Mutating a nanobody against a DUF1659 domain-containing protein

The target was a DUF1659 domain-containing protein from Clostridiaceae: MPVNIMNQSSRVRLRFVEGVDGEGKEKLSTKSYSNIRNQVTDEDLYAVAVDMAGLQEKPLKAVIRTDEKEIVA

The starting nanobody, numbered sequentially rather than by an antibody scheme, was: EVQLVESGGGVVQPGGSLRLSCAASGFTLIFYLMSWVRQAPGKGPEWVSYIGAFNGITDYADSVKGRFTISRDNSKNTLYLQMNSLRPEDTALYYCAKPSDDPSSGDIDLSSQGTLVTVSS

Backbone model:
């Protein structure tokens, strides 16, 4: 049975390392970006995140993409 | 099977140099911010340096800036600490540390056993 996709949305959370404590535990921050266009690839998102880490001189911890879509018949 | 094995410690005179190595197995170093941490006799742990994932953003404790250099060789999956202009106060057990895989946690997942560096005349 064929299905269709409706109501797509994407959100990206970038986690950066702000510093470490005396034991080396990472202190993390998060920046969120909503309404990411569907055609943006995971590879492109990661490359941008790496560039942002370099510009801020903060190591990148994680890139988290959340996609939501409605599946209808 | 996840392991960190360090080497390169020893006794050196003040002003001397040592290079520490930390070989990783069971995971790939480039994916993680890796740290060197030291613990002097009778003291708590003191973070020394890190190298960040992929593009390798580095940072150092003020006490070692300009004297120590962190690096990694991805083909050997090995982390290094080049220690120059060593001082008696650098005497400590040195170990490397891997953070948690959890993207929301800054906790330490794994530390090596440590290699002793003694800076003494």
């Amino acid at each position: 049975m064929p299905v269709n996709i409706m109501n797509q949305s994407s959100r990206v959370r970038l986690r950066f390392v702000e510093g470490v404590d005396g034991e080396g535990k990472e202190k993390l921050s998060t920046k969120s970006y909503s309404n990411i266009r569907n055609q943006v690839t995971d590879e492109d998102l990661y490359a941008v995140a790496v560039d942002m880490a370099g510009l801020q001189e903060k190591p990148l911890k994680a890139v988290i993409r959340t996609d939501e879509k409605e599946i209808v018949a | 099977e996840v392991q960190l094995v360090e080497s390169g410690g020893g006794v050196v005179q003040p002003g001397g140099s040592l290079r520490l190595s930390c070989a990783a197995s069971g995971f790939t170093l480039i994916f993680y911010l890796m740290s060197w941490v030291r613990q002097a006799p009778g003291k708590g742990p003191e973070w020394v340096s890190y190298i960040g994932a992929f593009n390798g953003i580095t940072d150092y404790a003020d006490s070692v800036k300009g004297r120590f250099t962190i690096s990694r060789d991805n083909s050997k999956n090995t982390l290094y600490l080049q220690m120059n202009s060593l001082r008696p106060e650098d005497t400590a057990l040195y170990y490397c540390a891997k953070p948690s895989d959890d993207p929301s946690s800054g906790d330490i997942d794994l530390s090596s056993q440590g290699t002793l560096v003694t800076v003494s005349s």

All structures and binding effects were computed, and none was checked by experiment.

The first variant carried S104Y, replacing a binder serine that hydrogen-bonded to target R15. It was flagged as probably tighter than the starting design and became the reference. Y104 lay against target R15 and I64 and hydrogen-bonded to R13, while the backbone of binder P103 picked up a bond to R15. The ring seemed to cover surface that serine could not reach.

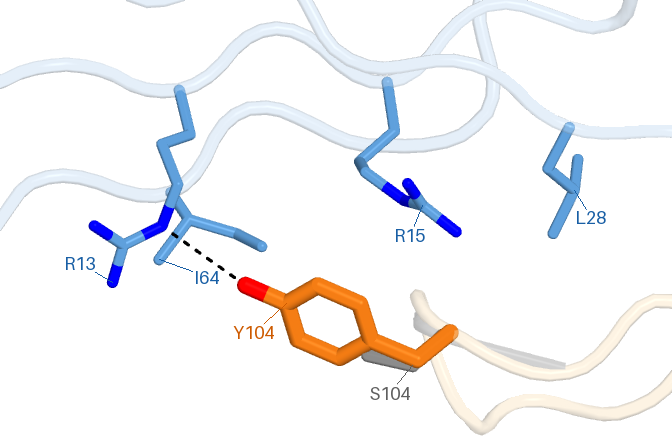
S104Y with target R13, R15, L28 and I64, showing the old side chain in gray, the new one in orange and target residues in blue. Here and below, any dashes link polar atoms that lie close in one sampled model; the text follows the consensus of the predictions, so the two can differ.

I108K put a positive charge where the binder's isoleucine had rested against target G24 and K25. With this lysine present, the hold on the target was predicted to loosen greatly. The variant could not be placed reliably on the target. Lost nonpolar contact or repulsion from K25 may have been responsible.

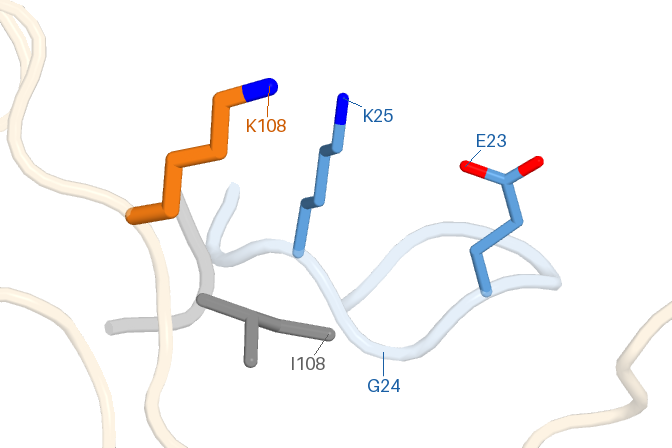
I108K overlaid on the reference pose, with target E23, G24 and K25.

P103E replaced the binder proline that touched target I64 and bonded through its backbone to R15. This variant was expected to bind far more weakly than the reference. No dependable binding geometry emerged, perhaps because the loop needed the rigidity of proline to present its backbone to the target.

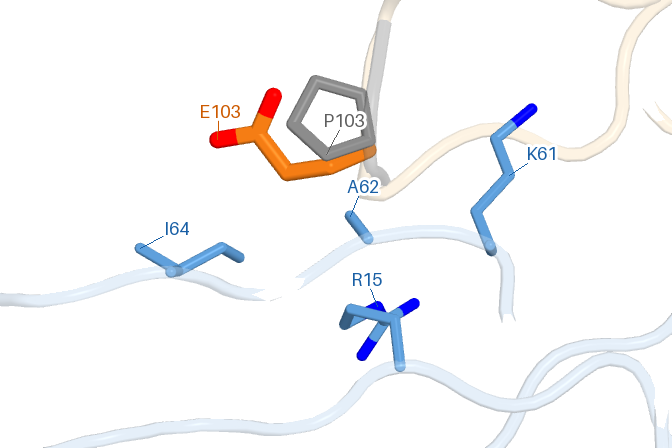
P103E with target R15, K61, A62 and I64.

G106R added a long, charged side chain to a binder glycine whose backbone hydrogen-bonded to that of target E26. Predicted affinity fell. The backbone bond survived, and salt bridges formed from R106 to target D21 and from binder D107 to target K25. However, R106 also lay against K25, and the like charges or the loss of glycine's backbone freedom may have outweighed those gains.

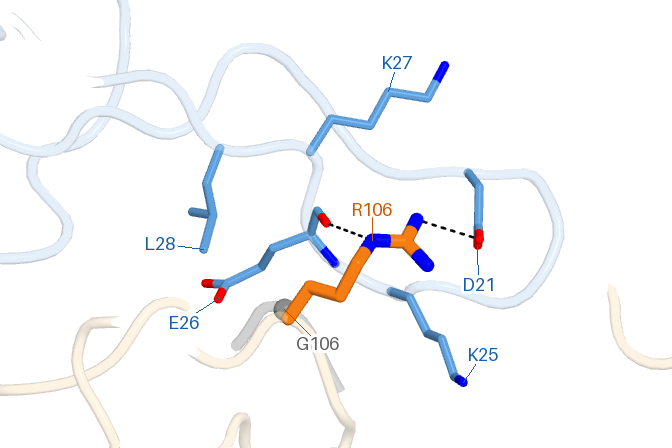
G106R with target D21, K25, E26, K27 and L28.

L33Q swapped the binder leucine that sat against target V17 and P59 for a polar residue. After this mutation, the binder likely bound much more loosely. Q33 touched V17 and E26 but not P59; binder N55 also lost its hydrogen bond to target V50, and binder I57 left target A53. An amide apparently suited this nonpolar patch poorly.

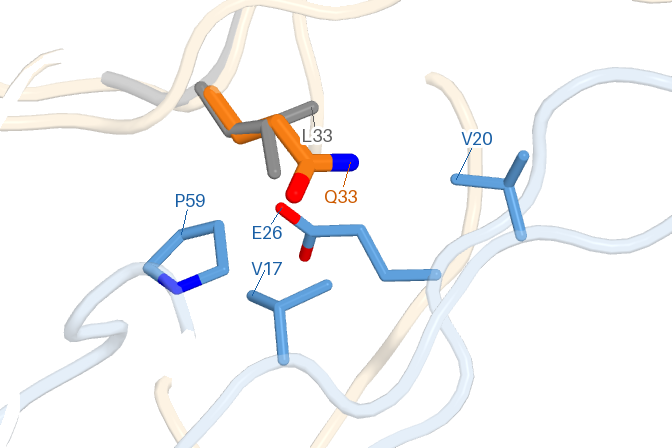
L33Q with target V17, V20, E26 and P59.

I57Y introduced an aromatic ring where the binder's isoleucine contacted target A53, E57, K58 and P59. It came out as probably looser than the reference. Y57 kept only the contact with E57, and binder N55 lost its bond to target V50. The ring was presumably too large to settle where the branched side chain had fitted.

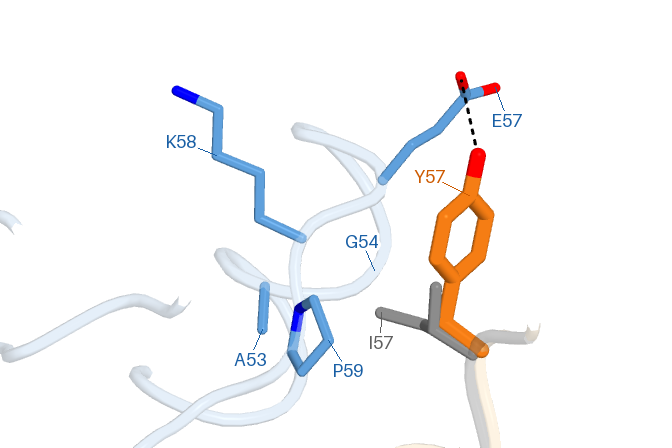
I57Y with target A53, G54, E57, K58 and P59.

L33R returned to the binder leucine beside target V17 and P59. With arginine there, the modeled grip weakened sharply, and the arrangement of the complex became uncertain. Forcing a long, charged group against nonpolar residues was a plausible cause.

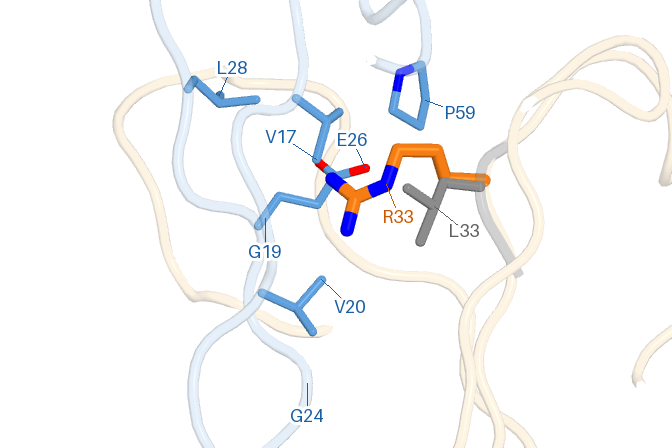
L33R overlaid on the reference pose, with target residues including V17, V20, E26 and P59.

F54L exchanged the binder phenylalanine that leaned on target Y46 for leucine. The variant was expected to bind about as tightly as the reference, which stayed unchanged. L54 still met Y46, suggesting that this contact on the target's helix did not need an aromatic partner.

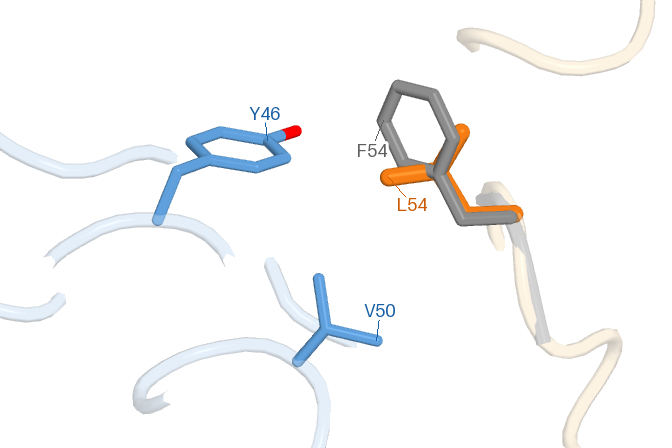
F54L with target Y46 and V50.

L33Y placed tyrosine at the binder's contact with target V17 and P59. This change lowered the computed affinity steeply. Y33 kept both contacts and reached target L60 and K61, hydrogen-bonding to their backbones, and binder D107 formed a salt bridge with target K25. Yet binder N55 lost its bond to target V50, and binder I57 lost target K58. The larger ring may have pushed the neighboring loop out of position.

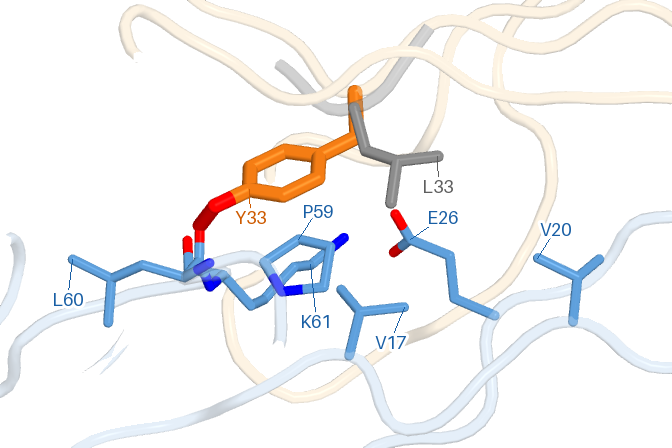
L33Y with target V17, V20, E26, P59, L60 and K61.

N55S shortened the binder asparagine that touched target V50 and hydrogen-bonded to its backbone. Afterward, the binder likely bound much as before, and the reference kept N55. S55 made no persistent contact with the target, so the asparagine's bond seemed dispensable. Its loss alone therefore probably did not explain the results for L33Q, L33Y or I57Y.

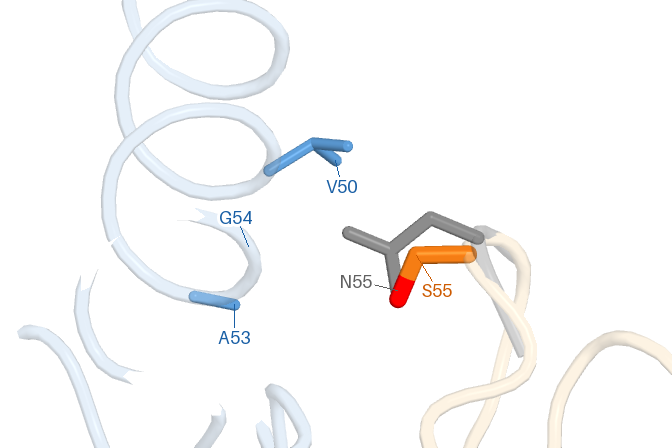
N55S with target V50, A53 and G54.

D102G removed the side chain of a binder aspartate that only grazed target K61. It was flagged as probably much looser than the reference, with no well-defined placement on the target. The direct contacts did not explain this; glycine may have made the loop too flexible.

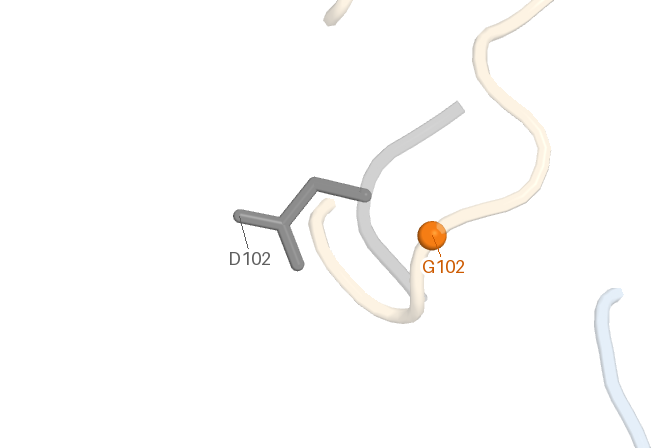
D102G, with no target residue near enough to be drawn.

F54I put isoleucine in place of the binder phenylalanine next to target Y46. With it in place, the hold was predicted to tighten, and this variant, still carrying S104Y, became the reference. I54 contacted target V50 as well as Y46. Since leucine had made little difference, the benefit probably came from shape, with isoleucine's branch near the backbone fitting the helix more closely.

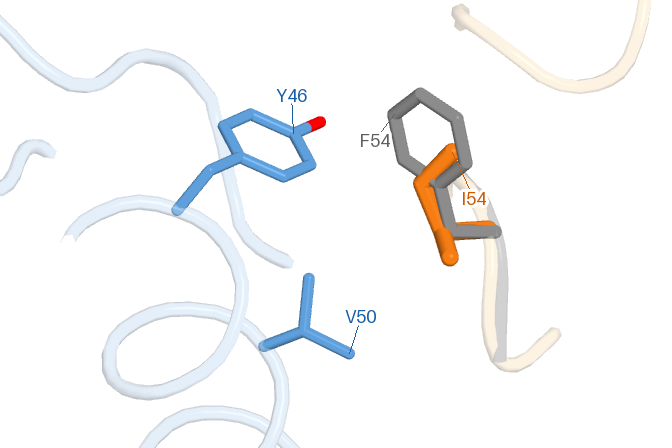
F54I with target Y46 and V50.

I108Y enlarged the binder residue lying along target G24 and K25. Much weaker binding was expected than for the new reference. No trustworthy complex resulted, possibly because the ring did not fit against this turn in the target. Tyrosine is neutral, so charge alone could not account for the position's sensitivity.

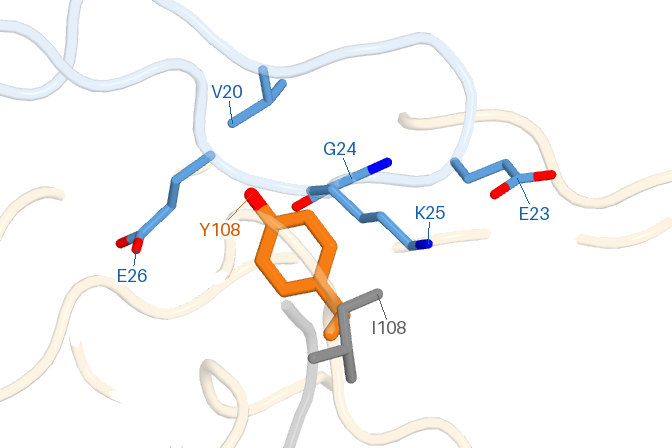
I108Y overlaid on the reference pose, with target V20, E23, G24, K25 and E26.

G106Y set an aromatic residue in place of the binder glycine paired with the backbone of target E26. The mutation brought a large fall in predicted affinity and left the binding mode unresolved. The ring may have obstructed the close approach of the two backbones.

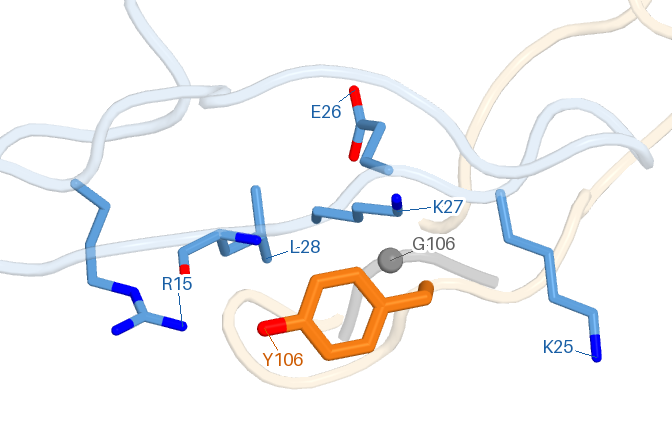
G106Y overlaid on the reference pose, with target R15, K25, E26, K27 and L28.

G106L tried an aliphatic side chain at the same backbone contact with target E26. After this change, binding was likely far looser, and again the binder had no reliable placement. Charged, aromatic and aliphatic replacements had all fared worse, which pointed to a need for glycine's small size or its unusual backbone angles.

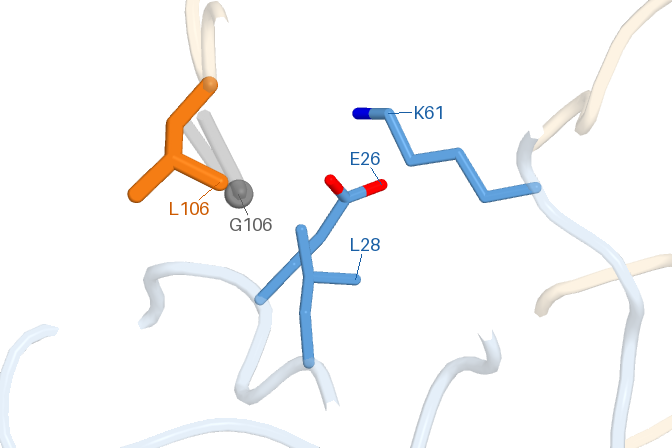
G106L with target E26, L28 and K61.

P99N replaced a binder proline that rested on target E26. It came out as probably indistinguishable from the reference and was not carried forward. N99 still touched E26 and hydrogen-bonded to the backbone of target G24. Binder W47 and P103 gained contacts with target E23 and A62, respectively, while binder I54 lost target Y46. The gains and the loss may have canceled.

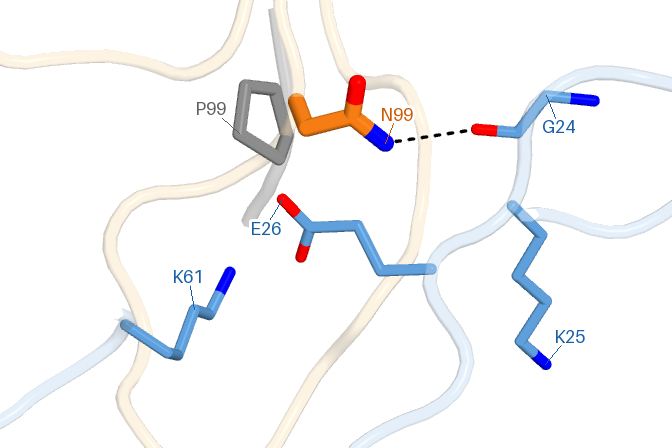
P99N with target G24, K25, E26 and K61.

I108S put a small polar residue where the binder's isoleucine met target G24 and K25. With serine present, the hold was predicted to slacken severely, and no clear bound arrangement was found. Together with the lysine and tyrosine variants, this suggested a need for a medium-sized nonpolar side chain, either to meet the target or to support the binder's own loop.

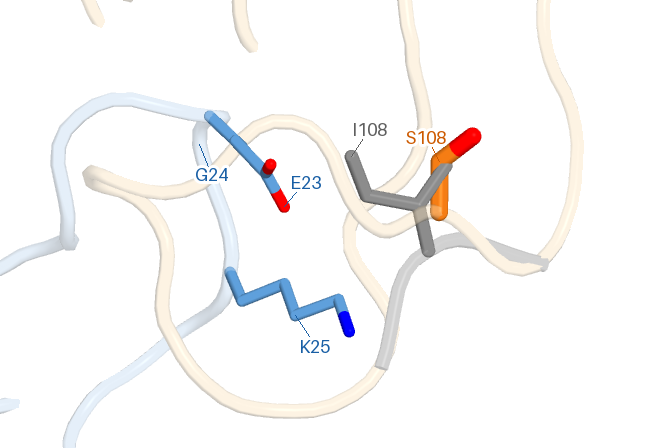
I108S overlaid on the reference pose, with target E23, G24 and K25.

The best design combined S104Y and F54I. It was predicted to bind far better than the starting nanobody, although its interface was modeled with only moderate confidence. Its sequence was: EVQLVESGGGVVQPGGSLRLSCAASGFTLIFYLMSWVRQAPGKGPEWVSYIGAINGITDYADSVKGRFTISRDNSKNTLYLQMNSLRPEDTALYYCAKPSDDPYSGDIDLSSQGTLVTVSS

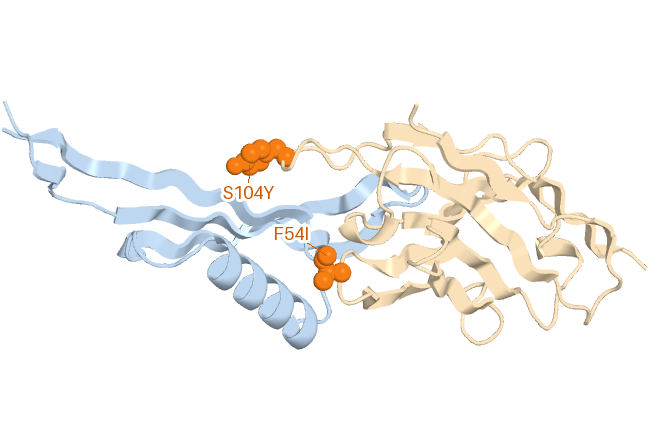
The final complex, with the target in pale blue, the binder in pale orange and the side chains from S104Y and F54I as orange spheres.

Overall, the predictions favored well-fitted nonpolar contact over extra polar bonds alone. On the binder, that meant tyrosine at 104 across target R13, R15 and I64; isoleucine at 54 against Y46 and V50 of the target helix; leucine at 33 on target V17 and P59; and isoleucine at 57 against target A53 and E57 to P59. Binder P45, W47 and Y50 also met the target around V20 to G24, and the backbones of binder S100 and S105 bonded to target K61, but these positions were not varied.

In the binder's long loop, the predictions favored keeping D102, P103, the glycine at 106 that paired with the backbone of target E26, and the nonpolar I108. They tolerated serine at 55 and asparagine at 99. They argued against polar, charged or aromatic replacements at 33 and 108, tyrosine at 57, and bulky side chains at 106, even where these added hydrogen bonds or salt bridges.